The starting design is a nanobody (VHH) that sits against a bacterial MmcQ/YjbR family DNA-binding protein. Its CDR3 loop lies on a largely hydrophobic patch, while CDR1 and CDR2 meet acidic side chains, most of them on helices.

Target sequence: MPDQDAHLERLRAICLALPGATEGGGVGNPSFRVRDKIFAMRHDRHAEQWSVWCKAPAGAQRTLVDADPVRYFVPPYVGVHGWIGISLEVDPDWDFAAELIEQSYRMTAPRTLIARMEDGNDR

Starting nanobody: EVQLVESGGGLVQPGGSLRLSCAASGFTFSRYYMHWVRQAPGKGLEWIGRINRGGGTRYAPSLKSLVTISRDNSKNTLYLQMNSLRAEDTATYYCVRSEFPILLEGEDHWGQGTTVTVSS

Computed backbone of the complex, before any changes:
Amino acid sequence: MPDQDAHLERLRAICLALPGATEGGGVGNPSFRVRDKIFAMRHDRHAEQWSVWCKAPAGAQRTLVDADPVRYFVPPYVGVHGWIGISLEVDPDWDFAAELIEQSYRMTAPRTLIARMEDGNDR
Amino acid sequence: EVQLVESGGGLVQPGGSLRLSCAASGFTFSRYYMHWVRQAPGKGLEWIGRINRGGGTRYAPSLKSLVTISRDNSKNTLYLQMNSLRAEDTATYYCVRSEFPILLEGEDHWGQGTTVTVSS
């Protein structure tokens, strides 16, 4: 699917710009990690849609799904731990998605890497 | 001892403009999303908008053309510019700190508010 390749490239650009982020995972389900802990994943048609899964703080999963169930859903397996699914079957709000992914990164990364982000915005 | 202190409220005539400020202390201001929320007398809370860590803004659709949120991270200050004020803009205006681009109950820190009265 051409749109899904473009979505994956946009996701890579967002995730790999974060300090210490790396890509892993299988051919069909790339994952993005910091110090070997996953903060975001792209899933193929699992749960009947292409999607990105990432961590969310307490209450955010319910709030997002209630506000926009077309774009947000409870992903399988990790949804019980408060993760949020972001649909890629419609054009994402990439600026907002990037903010959600950054928050997942901040919930996952060690303090020293988060401090690099805060010191410079860029540096 | 996070502190958010709003100022700049007062009495203003319809059609006028007003700039509210929120002085922040006790935390690294640049790390946080900042929001403006208002509450008209006898009404519920109304989200106005927010500004992300890098200055990107989002607004309630009904207010998008009437308000501008900005921040000065060097002064630890959040601003709300309001234009073309009407009686329905009479409210207490709150500055709110959050770690997330939407407000989540119990995780946000609120100022005490500043009152704006638009007299007809």
């Amino acid at each position: 699917m051409p749109d899904q390749d473009a979505h994956l490239e946009r996701l890579r650009a967002i995730c790999l710009a974060l300090p210490g982020a790396t890509e892993g995972g299988g051919v069909g389900n790339p994952s993005f990690r910091v110090r070997d802990k996953i903060f975001a994943m792209r899933h193929d048609r699992h749960a009947e849609q292409w999607s990105v899964w990432c961590k969310a703080p307490a209450g955010a999963q319910r709030t997002l799904v209630d506000a926009d169930p077309v774009r947000y859903f409870v992903p399988p397996y990790v949804g019980v731990h408060g993760w949020i699914g972001i649909s890629l079957e419609v054009d994402p709000d990439w600026d907002f998605a990037a903010e959600l992914i950054e928050q997942s990164y901040r919930m996952t990364a060690p303090r020293t890497l988060i401090a690099r982000m805060e010191d410079g915005n860029d540096r | 001892e996070v502190q958010l202190v709003e100022s700049g409220g007062g009495l203003v005539q319809p059609g006028g403009s007003l700039r509210l400020s929120c002085a922040a202390s006790g935390f690294t201001f640049s790390r946080y999303y900042m929001h403006w929320v208002r509450q008209a007398p006898g009404k519920g809370l109304e989200w106005i908008g927010r500004i992300n860590r890098g200055g990107g803004t989002r607004y309630a659709p009904s207010l998008k053309s009437l308000v501008t949120i900005s921040r000065d991270n060097s002064k630890n200050t959040l601003y709300l510019q309001m234009n073309s004020l009407r009686a329905e803009d009479t409210a207490t205006y709150y500055c709110v700190r959050s770690e997330f681009p939407i407000l989540l109950e119990g995780e946000d820190h609120w100022g005490q508010g500043t009152t704006v009265t638009v007299s007809s």

Residues are numbered sequentially along each chain, not by an antibody scheme. In the binder's CDR3, F100, P101, I102 and L104 cover a surface that includes target P57, A60, L64, F96 and L100. Binder R31, R50, R53 and R58 form salt bridges with target E118, E99, E102 and D93, respectively, and binder Y33 and N52 also meet target E99.

All structures and binding changes here are computed predictions, not measurements. Each mutant is made from, and compared with, the best design so far, called the parent.

Are Y32A, R53Y, I102L and E107F together a gain or a loss for binding, in your view?

Result: A predicted loss, so the parent stays. The mutant cannot be placed reliably on the target, leaving its contacts unknown. In the parent, R53 pairs with target E102 and I102 rests on target T63, L64 and F96, while Y32 and E107 make little contact. Disturbing the first two may be the cost, but no swap is tested alone.

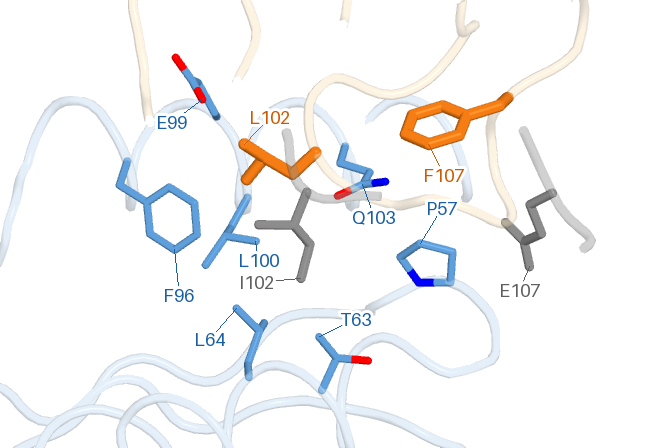
I102L and E107F with target residues including P57, T63, L64 and F96; old side chains are gray, new ones orange and the target's blue. Throughout, dashed lines are the polar contacts of just the one model drawn; the discussion ignores those that don't recur across predictions.

How would you rate G54K: better binder, worse binder, or equivalent?

Result: Better, as modelled, and K54 joins the parent. Neither glycine nor lysine holds a steady contact from this CDR2 position, so contacts do not explain the gain. Extra positive charge might suit the acidic surface at longer range.

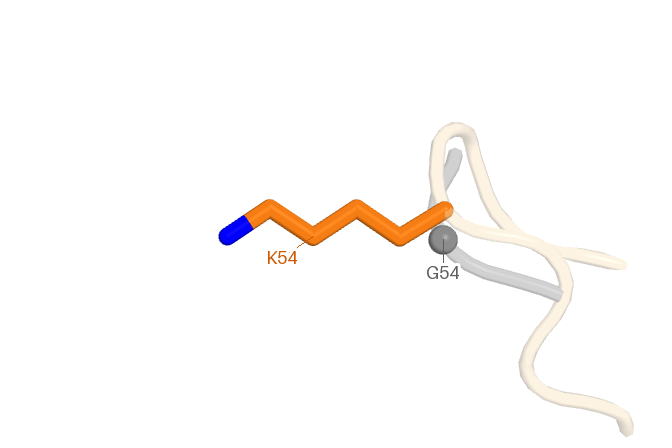
G54K, with no target residue near enough to draw.

Can the I102F mutant out-bind the parent?

Result: No, it is predicted to fall far short. Isoleucine fits against target T63, L64 and F96, whereas the phenylalanine mutant finds no dependable placement. Both side chains are hydrophobic, which suggests that shape matters here and that a broad, rigid ring is too bulky.

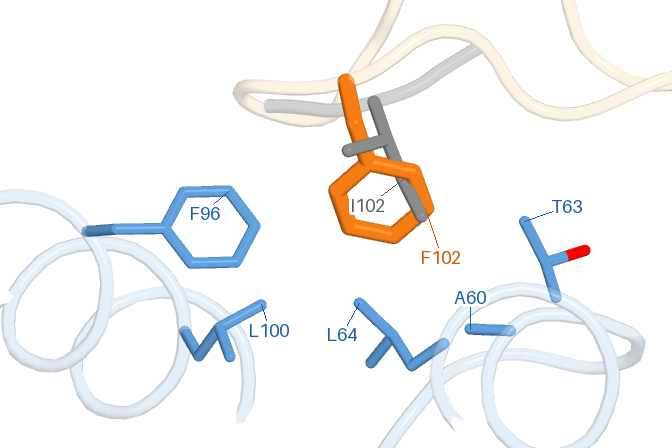
I102F beside target T63, L64 and F96.

Consider E107Q for the binder: is it worth making?

Result: Probably, yes. A large gain is predicted, and Q107 is carried forward. The CDR3 glutamate only grazes target A58, but glutamine hydrogen-bonds to that loop residue's backbone. An amide can donate a hydrogen bond where a carboxylate cannot, and shedding a negative charge may also help against this acidic site.

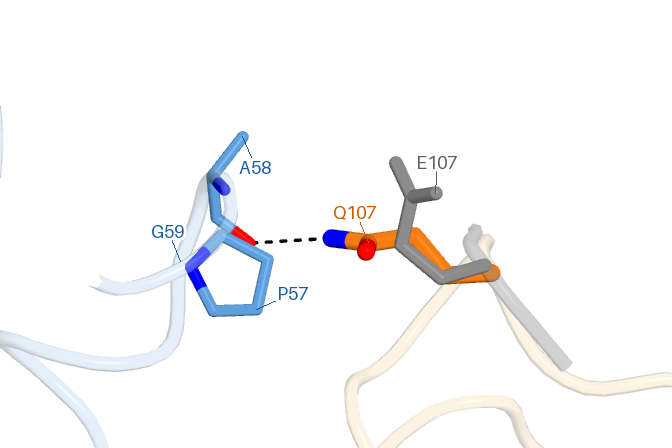
E107Q beside target P57, A58 and G59.

Would you call P101H a gain or a loss for binding?

Result: A large loss, by prediction. The parent's CDR3 proline nestles against target F96 and E99, and with histidine no convincing complex emerges. Proline is compact and restricts the backbone, so the swap may spoil both the fit and the loop's shape.

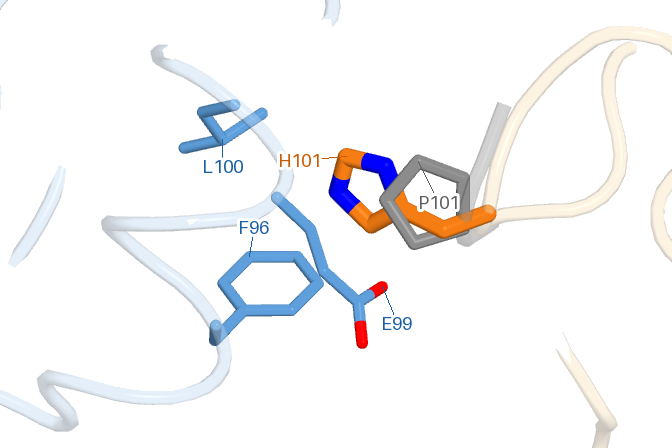
P101H with target F96, E99 and L100.

Does L104K make a better binder, a worse one, or an equivalent one?

Result: A far worse one, as computed. Leucine in CDR3 covers target P57 and A60, and the lysine mutant has no settled position on the target. Those nonpolar side chains offer a charge no partner, so burying lysine there is probably costly.

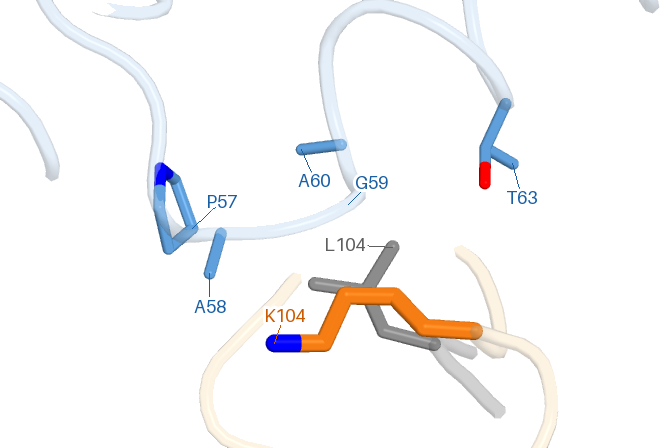
L104K near target P57, A60 and T63.

Could R31T bind more tightly than the parent?

Result: No, its predicted binding is weaker. Threonine in CDR1 still touches target E118 but cannot replace arginine's salt bridge to it. The charge pairing seems to add something that contact alone does not.

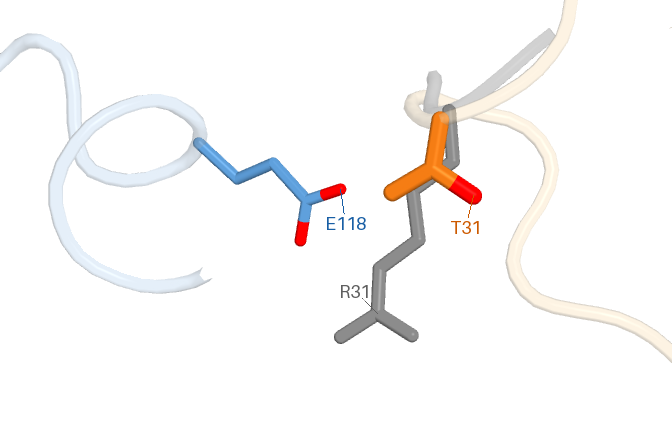
R31T next to target E118.

Is R53W a swap worth having?

Result: Probably not; binding is predicted to fall. The CDR2 arginine pairs with target E102 and leans on target R106 despite their like charges. Tryptophan merely brushes these two and target Q103. Binder Y33 also loses a hydrogen bond to target E99, and binder L104 its contact with target P57. Bulk appears a poor substitute for the salt bridge.

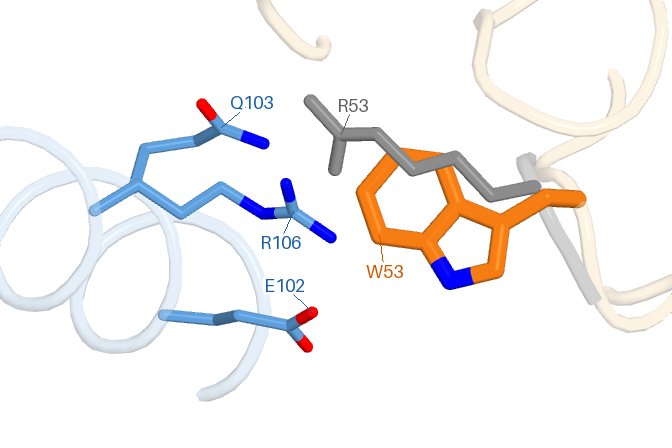
R53W with target E102, Q103 and R106.

What is your guess for R58I, a gain or a loss?

Result: A large predicted loss. Arginine reaches from CDR2 to form a salt bridge with D93 on a target loop, while the shorter, uncharged isoleucine makes no lasting contact. Binder F100 picks up contact with target L64, apparently too little to compensate.

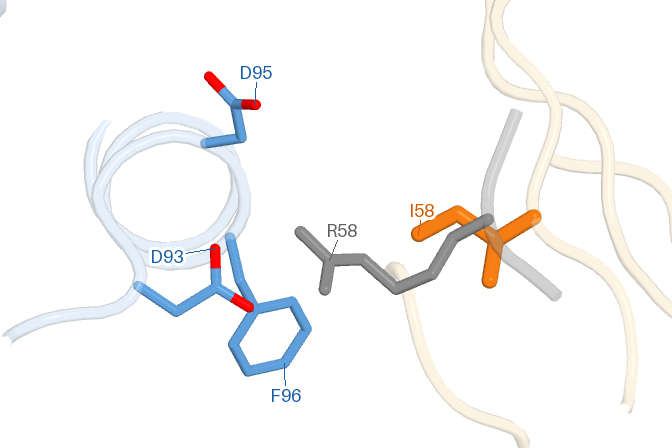
R58I near target D93, D95 and F96.

Taken together, do R53S, F100W, I102L and Q107D give a better, worse or equivalent binder?

Result: Far worse, in the model, with no trustworthy bound arrangement. The swaps remove the side chains that bond to target E102 and A58, and reshape two that cover the hydrophobic patch. Any of these could matter. I102L has now appeared in two losing mutants, but always with other swaps, so its own effect is unknown.

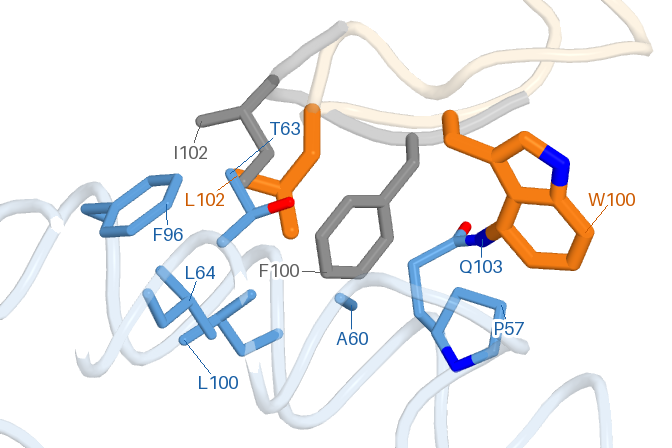
F100W and I102L among target P57, A60, L64, F96 and L100.

Can R53G outdo the parent?

Result: No, it is expected to bind far more weakly. With no side chain, glycine gives up the salt bridge to target E102 and the contact with target R106. The hydrogen bond from binder Y33 to target E99 disappears again, suggesting that the arginine also helps hold nearby residues in place.

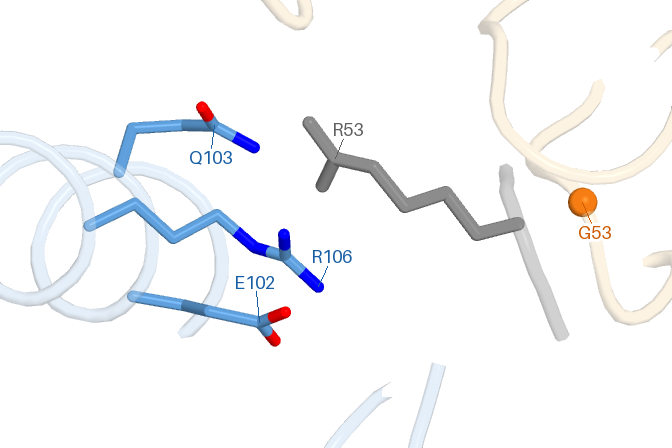
R53G beside target E102, Q103 and R106.

Would L103N be worth adopting?

Result: Probably not, since a drop in binding is predicted. Either residue at this CDR3 position only skims target T63, but contacts shift elsewhere. Binder Q107 trades its hydrogen bond to target A58 for simple packing, and binder F100 gains target L64. The lost bond may explain the drop, an indirect cost of changing the loop.

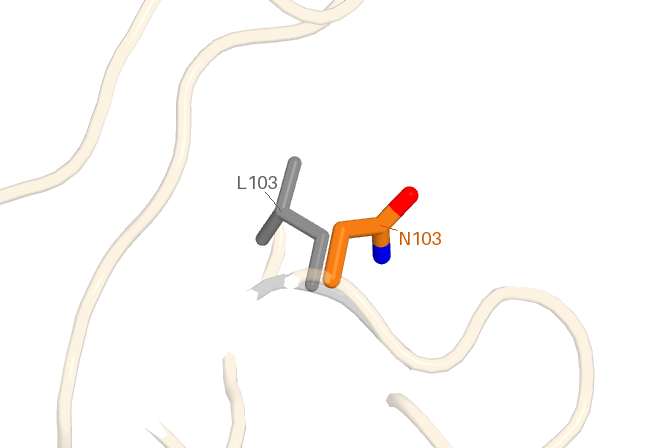
L103N, with no target residue close enough to show.

Do you expect a gain or a loss from P101K?

Result: A large loss is computed. Proline's fit against target F96 and E99 gives way to a complex that cannot be modelled with confidence. Lysine might look like a partner for that glutamate, but this result, like the one for histidine, points to a need for proline's compact, stiff ring.

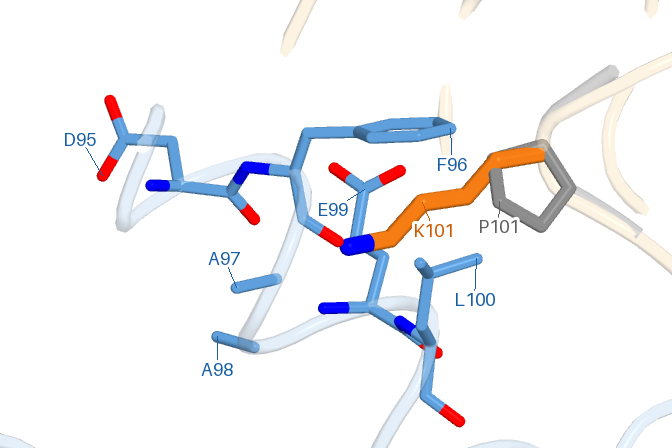
P101K laid onto the parent's pose, with target D95, F96, E99 and L100.

Where does R53D land: better, worse, or equivalent?

Result: Far worse in predicted binding. Aspartate puts a negative charge near target E102, replacing attraction with likely repulsion, and binder Y33 loses its hydrogen bond to target E99. Binder K54 now forms a salt bridge with target E102, but that does not rescue the mutant.

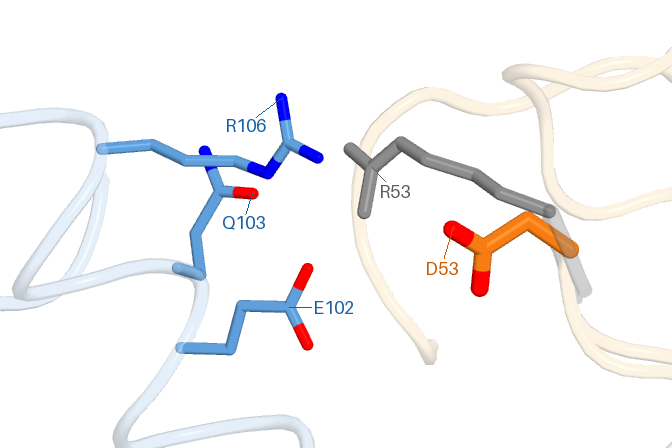
R53D with target E102, Q103 and R106.

Can a mutant carrying R31N, G56S, S98T and F100Y out-bind the parent?

Result: Yes, it is predicted to, and it becomes the parent. Y100 keeps phenylalanine's contacts with target P57, A60, L100 and Q103, and binder P101 now also reaches target L100. S56 and T98 make no steady contact. N31 touches target E118 without the salt bridge, whose loss seemed costly in R31T. Closer CDR3 packing may outweigh that, though no single swap can take the credit.

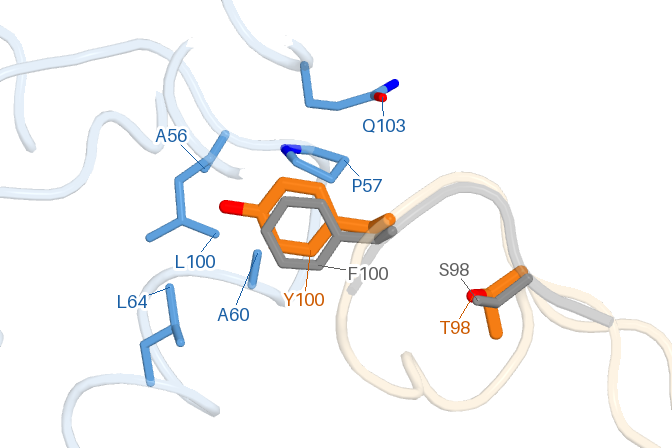
F100Y and S98T with target P57, A60, L100 and Q103.

Is it worth combining R53L, Y100A, P101L and L104D?

Result: Probably not; binding is predicted to fall steeply, and the mutant's placement is uncertain. The swaps remove the arginine paired with target E102, take away CDR3's aromatic ring and proline, and put a charge where leucine meets target P57 and A60. Each is plausibly harmful, but their effects cannot be separated.

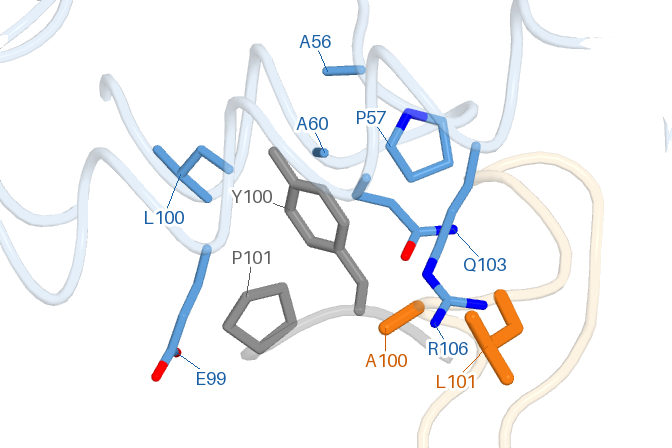
Y100A and P101L laid onto the parent's pose, with target P57, A60, E99, L100 and Q103.

The best design overall carries R31N, G54K, G56S, S98T, F100Y and E107Q. It is predicted to bind far better than the start, with a confidently modelled interface.

Final nanobody: EVQLVESGGGLVQPGGSLRLSCAASGFTFSNYYMHWVRQAPGKGLEWIGRINRKGSTRYAPSLKSLVTISRDNSKNTLYLQMNSLRAEDTATYYCVRTEYPILLEGQDHWGQGTTVTVSS

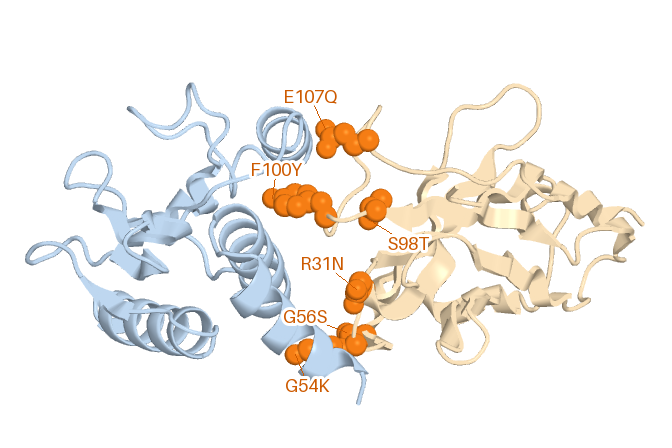
The whole final complex, with the target pale blue, the binder pale orange and the side chains that differ from the start as orange spheres.

Against this target, the predictions favor a closely fitted hydrophobic CDR3 alongside a positively charged CDR2. In the binder's CDR3, that means tyrosine or phenylalanine at 100, proline at 101, isoleucine at 102 and leucine at 104. Glutamine at 107 adds a hydrogen bond to the backbone of target A58, and leucine is preferred to asparagine at binder position 103 despite making little contact.

On the polar side, they favor binder arginines at 50, 53 and 58, facing target E99, E102 and D93, with binder Y33 and N52 also meeting target E99. Binder positions 33, 50 and 52 are never swapped, so their case rests on contacts alone. Lysine is favored over glycine at binder position 54, and the salt bridge from position 31 appears useful but can be spared in at least one combination.

The changes to avoid, by these predictions, are replacing binder R53 or R58, giving up P101, putting a bulky ring at 102 and placing a charge at 104.